# Reading a minibinder's interface with a phage XkdN-like protein

The starting design is a helical minibinder of 93 residues that rests its second and third helices against a phage XkdN-like protein from Psychrobacter.

Target sequence: MKKIETKGVLDKAAILAFASNSALKVEKIELSEMGGEVYIKELTAGEREALEKQMQSQTDKNAVRATVFVHSVCNADGELMFNVEDIEAIKQLPSRPVIKVFNRSNEINGITPEQVDTAEKNS

Starting binder: SIKELKKKFKKLKKKIKKLMKIAEKIYKKSKDPPSNPALTIYYFLKGYEASIDDYIKALKKPDKETEKIIKDLKKLIKFYEKYLKILEKKAKR

Predicted complex (target, then binder):
Amino acid sequence: MKKIETKGVLDKAAILAFASNSALKVEKIELSEMGGEVYIKELTAGEREALEKQMQSQTDKNAVRATVFVHSVCNADGELMFNVEDIEAIKQLPSRPVIKVFNRSNEINGITPEQVDTAEKNS
Amino acid sequence: SIKELKKKFKKLKKKIKKLMKIAEKIYKKSKDPPSNPALTIYYFLKGYEASIDDYIKALKKPDKETEKIIKDLKKLIKFYEKYLKILEKKAKR
Repeated sequence: MKKIETKGVLDKAAILAFASNSALKVEKIELSEMGGEVYIKELTAGEREALEKQMQSQTDKNAVRATVFVHSVCNADGELMFNVEDIEAIKQLPSRPVIKVFNRSNEINGITPEQVDTAEKNS
Repeated sequence: SIKELKKKFKKLKKKIKKLMKIAEKIYKKSKDPPSNPALTIYYFLKGYEASIDDYIKALKKPDKETEKIIKDLKKLIKFYEKYLKILEKKAKR
């Protein structure tokens, strides 16, 4: 069995320091229908759990994309701009920018073809 | 034709609904449903279902953009179907 070379064993302090110094992706996306741009972020573990909990409570399929929007859209510093109270307002936006954000957030935060190919080989 | 494209979208929507039921069965039977990957797949499929409804509403004429959207959705559905089969197999163990 080959071992991958690592930087060493992480301790508690190193792991927690990493949480305060995020290396998560923040990507600018143009929303031309709204005349500007926003950012979409890679979610932390906690943010991902919050998104999943909120989506579990949605019976309206049209609210799912708006839920992803409010949990993904951020400023340039990666700070989320919206909260769950904004979901109903986001549902009122034109569908195209909401779909664009939804698709891109799924690409950043979802399951990739590489993950499926790897899992298929191991099965 | 617009009618043929709408039929293609409706077929994809049916497939998405079928995959959502499979995903739902997997995560509900799991040890910890909120953390099961099939739940994530279920959410995204639900969003793609709603997107198909919007694509149908917006469809005014046959064009290459619409054909590309359908092609991309077919690839995405196949991708999730493969992953759900893998997850379903692991759930039996």

Helix 2 supplies most of the interface, setting acidic side chains against target K61 and R65 and aromatic rings against target M55, I99 and F102. Helix 3 covers the target's stretch from I111 to E120. Nothing here is measured: structures and outcomes alike are computed predictions. Each mutant is made from, and compared with, the best design so far, called the incumbent.

## Helix 2 and the target's basic patch

Q: Would S51Y make the binder better?

A: Probably not; it looks far worse. Binder S51 hydrogen-bonds to target R65 and sits against I99. With tyrosine there, the binder cannot be placed reliably, which suggests that the ring is too large for the site.

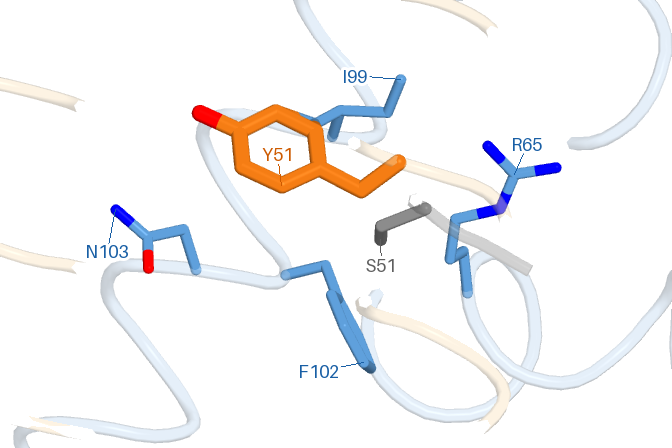
S51Y beside target R65, I99 and F102, with the old side chain gray, the new one orange and target residues blue. Throughout, dashed lines are the polar contacts of just the one model drawn; some don't hold up in repeat predictions, and the text doesn't count them.

Q: Should D53E be considered a gain-of-binding mutant?

A: No, predicted binding is about the same. Either acid forms a salt bridge with target K61, whose flexible side chain presumably accommodates the extra length.

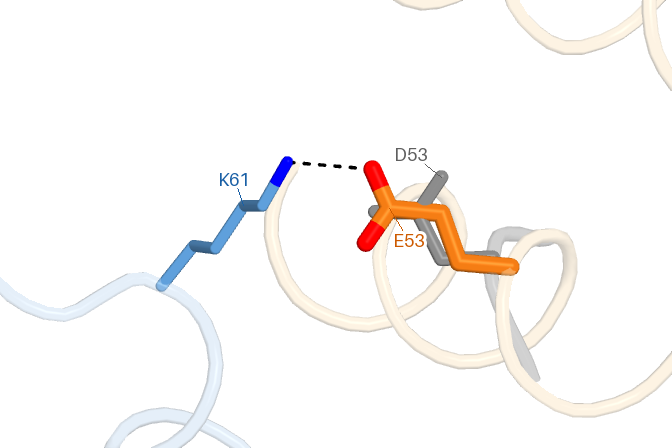
D53E beside target K61.

Q: Where does F44Y/G47D land relative to the incumbent?

A: Far below it, in the prediction. Binder F44 lies against target F102 and N106, while G47 only grazes target V64, R65 and F102. The mutant has no dependable docked arrangement. Aspartate may crowd a spot where glycine allows a close approach, but neither substitution is tested alone.

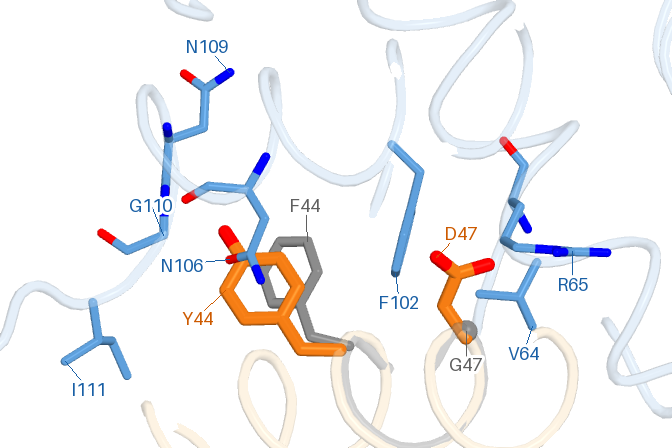
F44Y/G47D laid onto the earlier design's pose, near target V64, R65, F102 and N106.

Q: What does Y55Q do to affinity for the target?

A: It is predicted to lower it. Binder Y55 covers target I99, which glutamine hardly reaches, and binder K46 loses its hydrogen bond to the backbone of target Q58. The nonpolar isoleucine probably benefits from a broad ring beside it.

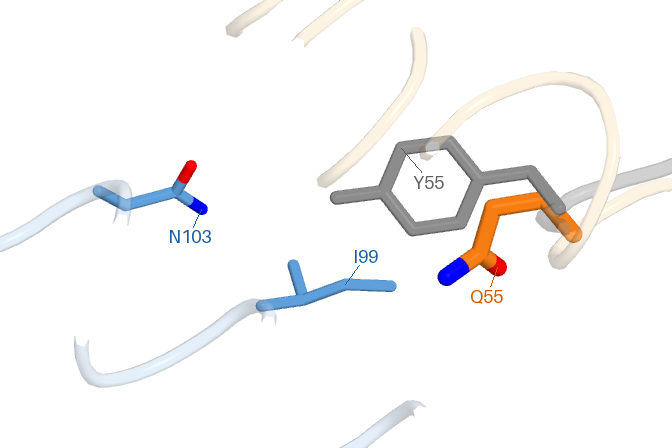
Y55Q near target I99 and N103.

Q: At a best estimate, does E49A strengthen, weaken or preserve binding?

A: It preserves it, by this prediction. Binder E49 gives up its packing and salt bridge with target K61, and alanine finds no steady partner. Binder K13 also stops sitting near that lysine, so reduced repulsion may offset the loss.

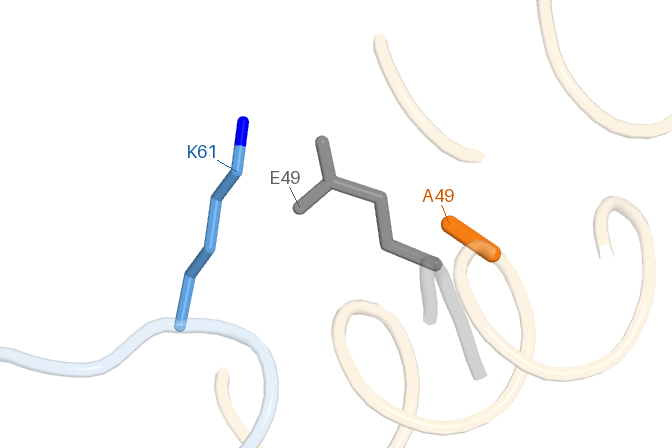
Binder substitution E49A near target K61.

Q: Would D54E/K82M improve the binder?

A: Probably not; it looks worse. Two salt bridges disappear, from binder D54 to target R65 and from binder K82, on helix 3, to target E120. The new glutamate rests on target S95 and I99, methionine makes no lasting contact, and the binder shifts. Either lost charge pair could contribute.

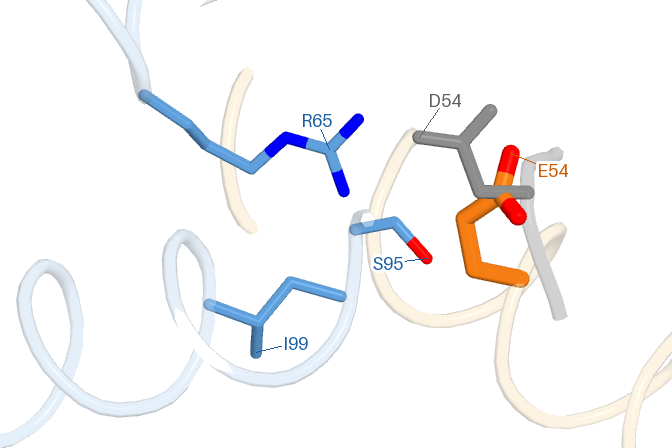
D54E among target R65, S95 and I99.

## Helix 2 beside target N106

Q: Should F44N count as a gain-of-binding mutant?

A: Yes, it gains predicted binding and replaces the starting design as incumbent. Asparagine only brushes target F102 and N106, where phenylalanine was packed. Meanwhile, binder P34 gains contact with target K53 and Q56, and binder T40 with target I111. A smaller polar residue may suit this partly polar spot and let its neighbors settle closer.

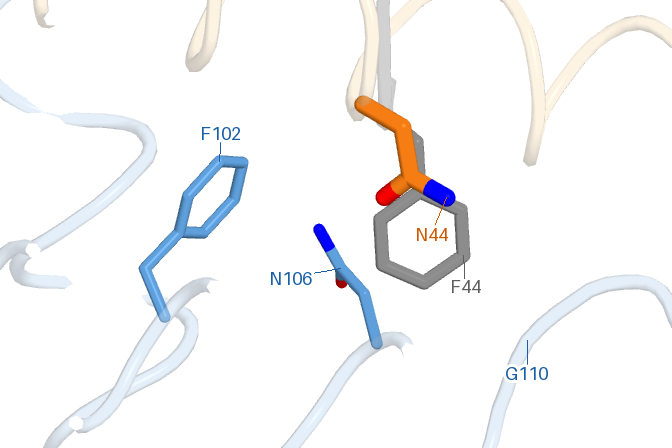
F44N near target F102, N106 and G110.

Q: Where does N36K/N44E land against the incumbent?

A: Above it, as modelled, and both substitutions carry forward. Binder E44 reaches further than asparagine, pressing against target N106 and hydrogen-bonding to the backbone of I111. Binder position 36, previously without a steady partner, now brings a positive charge into glancing contact with target E49. Both changes make chemical sense, but their contributions cannot be separated.

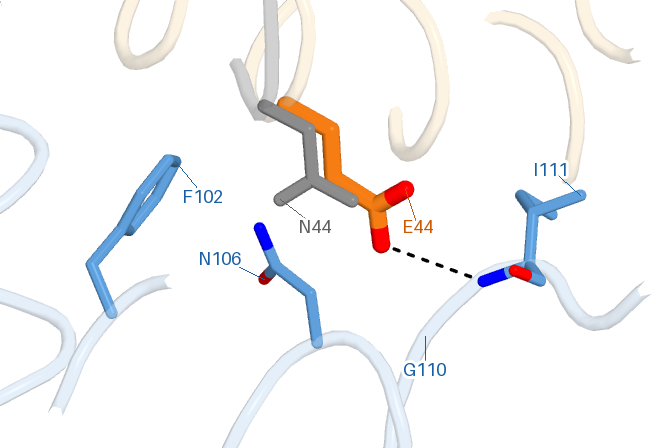
N44E near target F102, N106 and I111.

## Across the faces of helices 2 and 3

Q: What does S51I do to affinity?

A: Nothing meaningful; predicted affinity holds steady. Isoleucine trades serine's hydrogen bond to target R65 for packing against R65, I99 and F102, and binder Y48 switches its hydrogen bond from target N106 to N103. The site seems to accept moderate bulk, though not tyrosine. Serine stays.

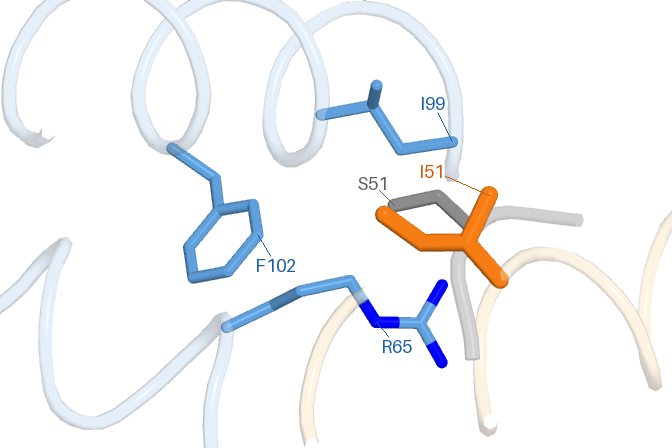
S51I among target R65, I99 and F102.

Q: Is K82R likely to strengthen, weaken or preserve binding?

A: It is expected to preserve it. Arginine keeps lysine's contacts with target V116 and E120 and adds a salt bridge to D117. However, binder E44 loses its hydrogen bond to the target backbone, which may cancel any benefit. Lysine stays.

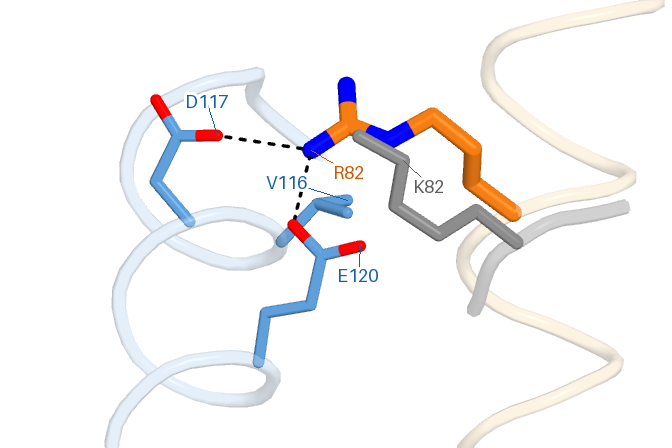
K82R beside target V116, D117 and E120.

Q: Would E44I/Y48F make a better binder?

A: Probably not; it looks far worse. Isoleucine cannot make glutamate's hydrogen bond to the backbone of target I111. Phenylalanine still leans on target F102 but lacks the hydroxyl that bonded to N106. Binder T40 and I41 also let go of target I111. Losing two polar anchors together plausibly explains the drop.

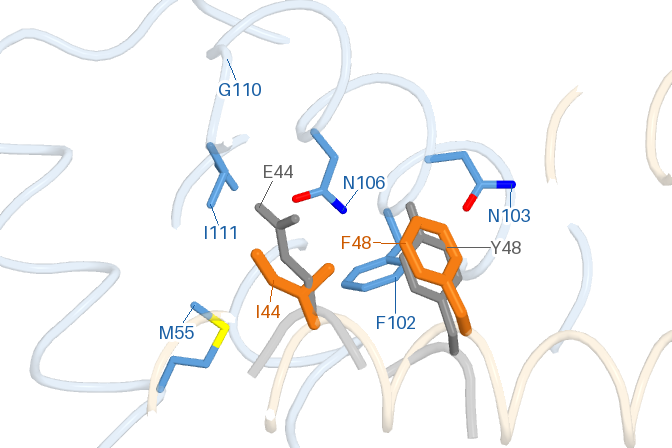
E44I/Y48F near target F102, N106 and I111.

Q: Is Y43V/D54E a gain-of-binding mutant?

A: No, it suffers a large predicted loss. Binder Y43 hydrogen-bonds to the backbone of target M55 and Q56, whereas the short valine keeps only the packing against M55. D54E again forfeits the salt bridge to target R65. Its presence in two poorer mutants makes it suspect, although neither isolates it.

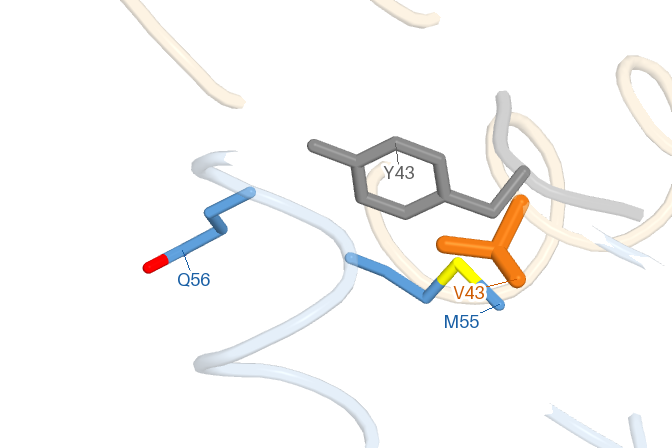
Y43V beside target M55 and Q56.

Q: Where does F79L land relative to the incumbent?

A: Above it, by prediction, making it the new incumbent. On helix 3, binder F79 contacts target P113, while leucine contacts both P113 and V116. A branched aliphatic side chain may fit this small nonpolar patch better than a flat ring.

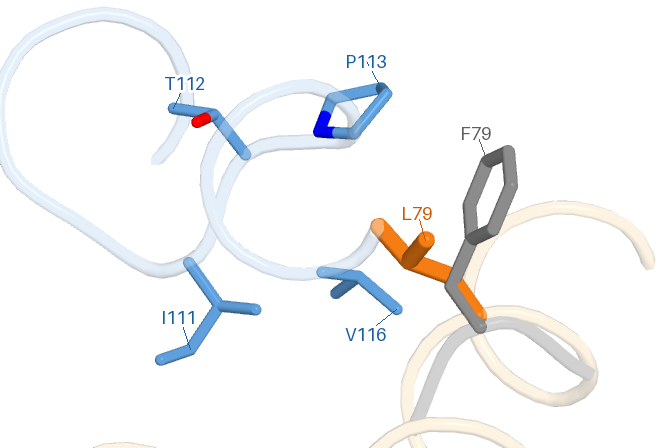
F79L near target I111, T112, P113 and V116.

Q: How does A50N affect affinity?

A: Computed affinity hardly moves. Binder A50 skims target K61, N62 and R65. Asparagine gains a hydrogen bond to target N62, but binder E49 and D53 lose their salt bridges to target K61. It looks like an even trade, and alanine stays.

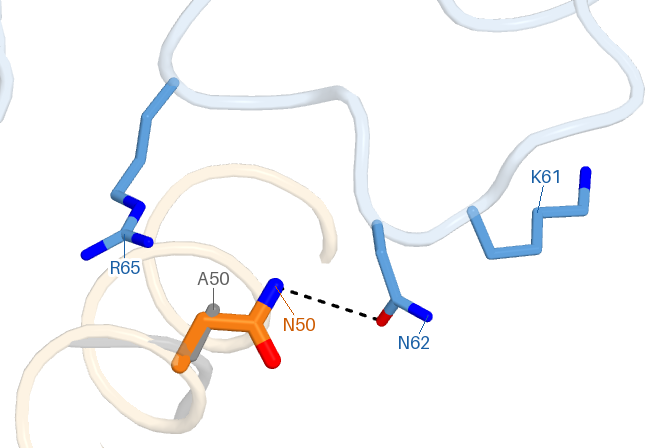
A50N near target K61, N62 and R65.

Q: What is the best estimate for Y27F/E44F: stronger, weaker or preserved binding?

A: Weaker, by this prediction. Binder position 27, on helix 1, has no steady target contact either way. F44 lies against target M55, N106 and G110 but gives up the backbone hydrogen bond to I111. Binder T40 loses its bond to target R48, and binder I41 its contact with target I111. Position 44 is the likelier cause, consistent with F44N, though Y27F could affect the binder's own fold.

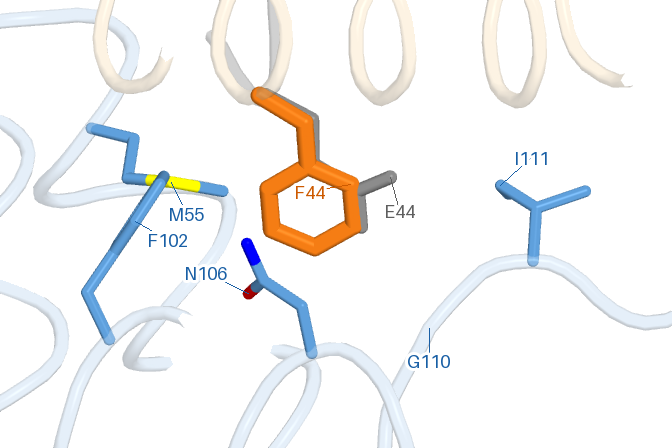
E44F among target M55, N106, G110 and I111.

Q: Would I86L make the binder better?

A: Probably not; it looks unchanged. Both isomers rest against target A119 and E120 from helix 3, so the position of the branch seems unimportant. Isoleucine stays.

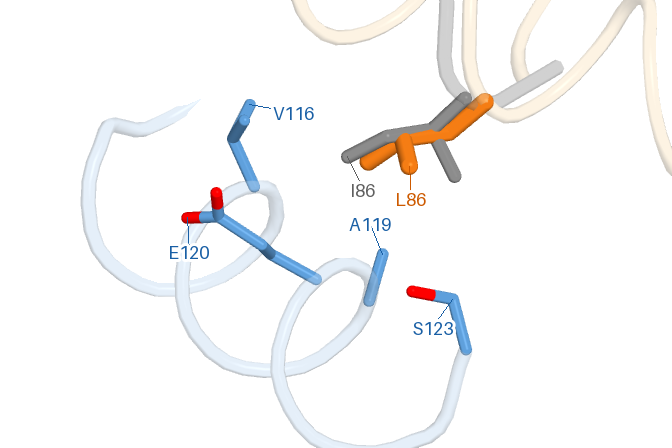
I86L near target V116, A119 and E120.

## The whole interface

The best design carries N36K/F44E/F79L, with position 44 reached by way of asparagine. It is predicted to be far better than the start, and its interface is modelled with confidence. In this complex, binder K36 forms salt bridges with target E49 and E52.

Final binder: SIKELKKKFKKLKKKIKKLMKIAEKIYKKSKDPPSKPALTIYYELKGYEASIDDYIKALKKPDKETEKIIKDLKKLIKLYEKYLKILEKKAKR

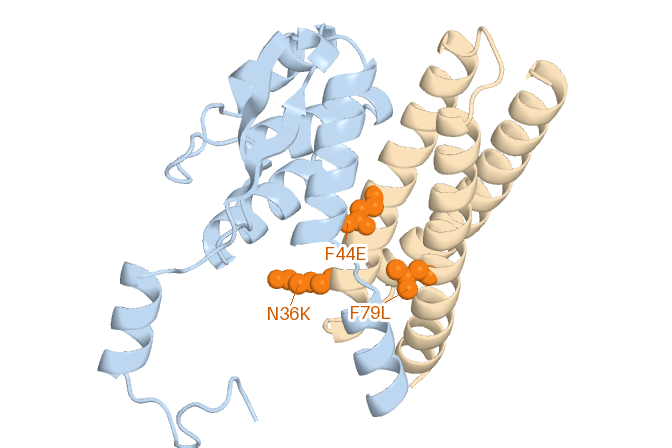
The final complex, with the target pale blue, the binder pale orange and side chains that differ from the start as orange spheres.

## What this target wants

The predictions favor a polar, nonaromatic side chain at binder position 44. Asparagine improves on phenylalanine by itself, and glutamate, which reaches the backbone of target I111, does better still when paired with lysine at 36. They also favor leucine over phenylalanine at 79, against target P113 and V116, and tyrosine over glutamine at 55, against target I99.

Binder Y43 and Y48, and the charges of D54 and K82, look worth keeping, though that evidence comes from paired substitutions. There is more freedom around target K61, where the changes at binder positions 49, 50 and 53 are neutral, as are isoleucine at 51, arginine at 82 and leucine at 86.

The predictions argue against tyrosine at binder position 51, bulky nonpolar residues at 44 and, less certainly, aspartate at 47 or glutamate at 54. An added hydrogen bond or salt bridge is not enough to expect a gain, because another contact may be lost as it forms.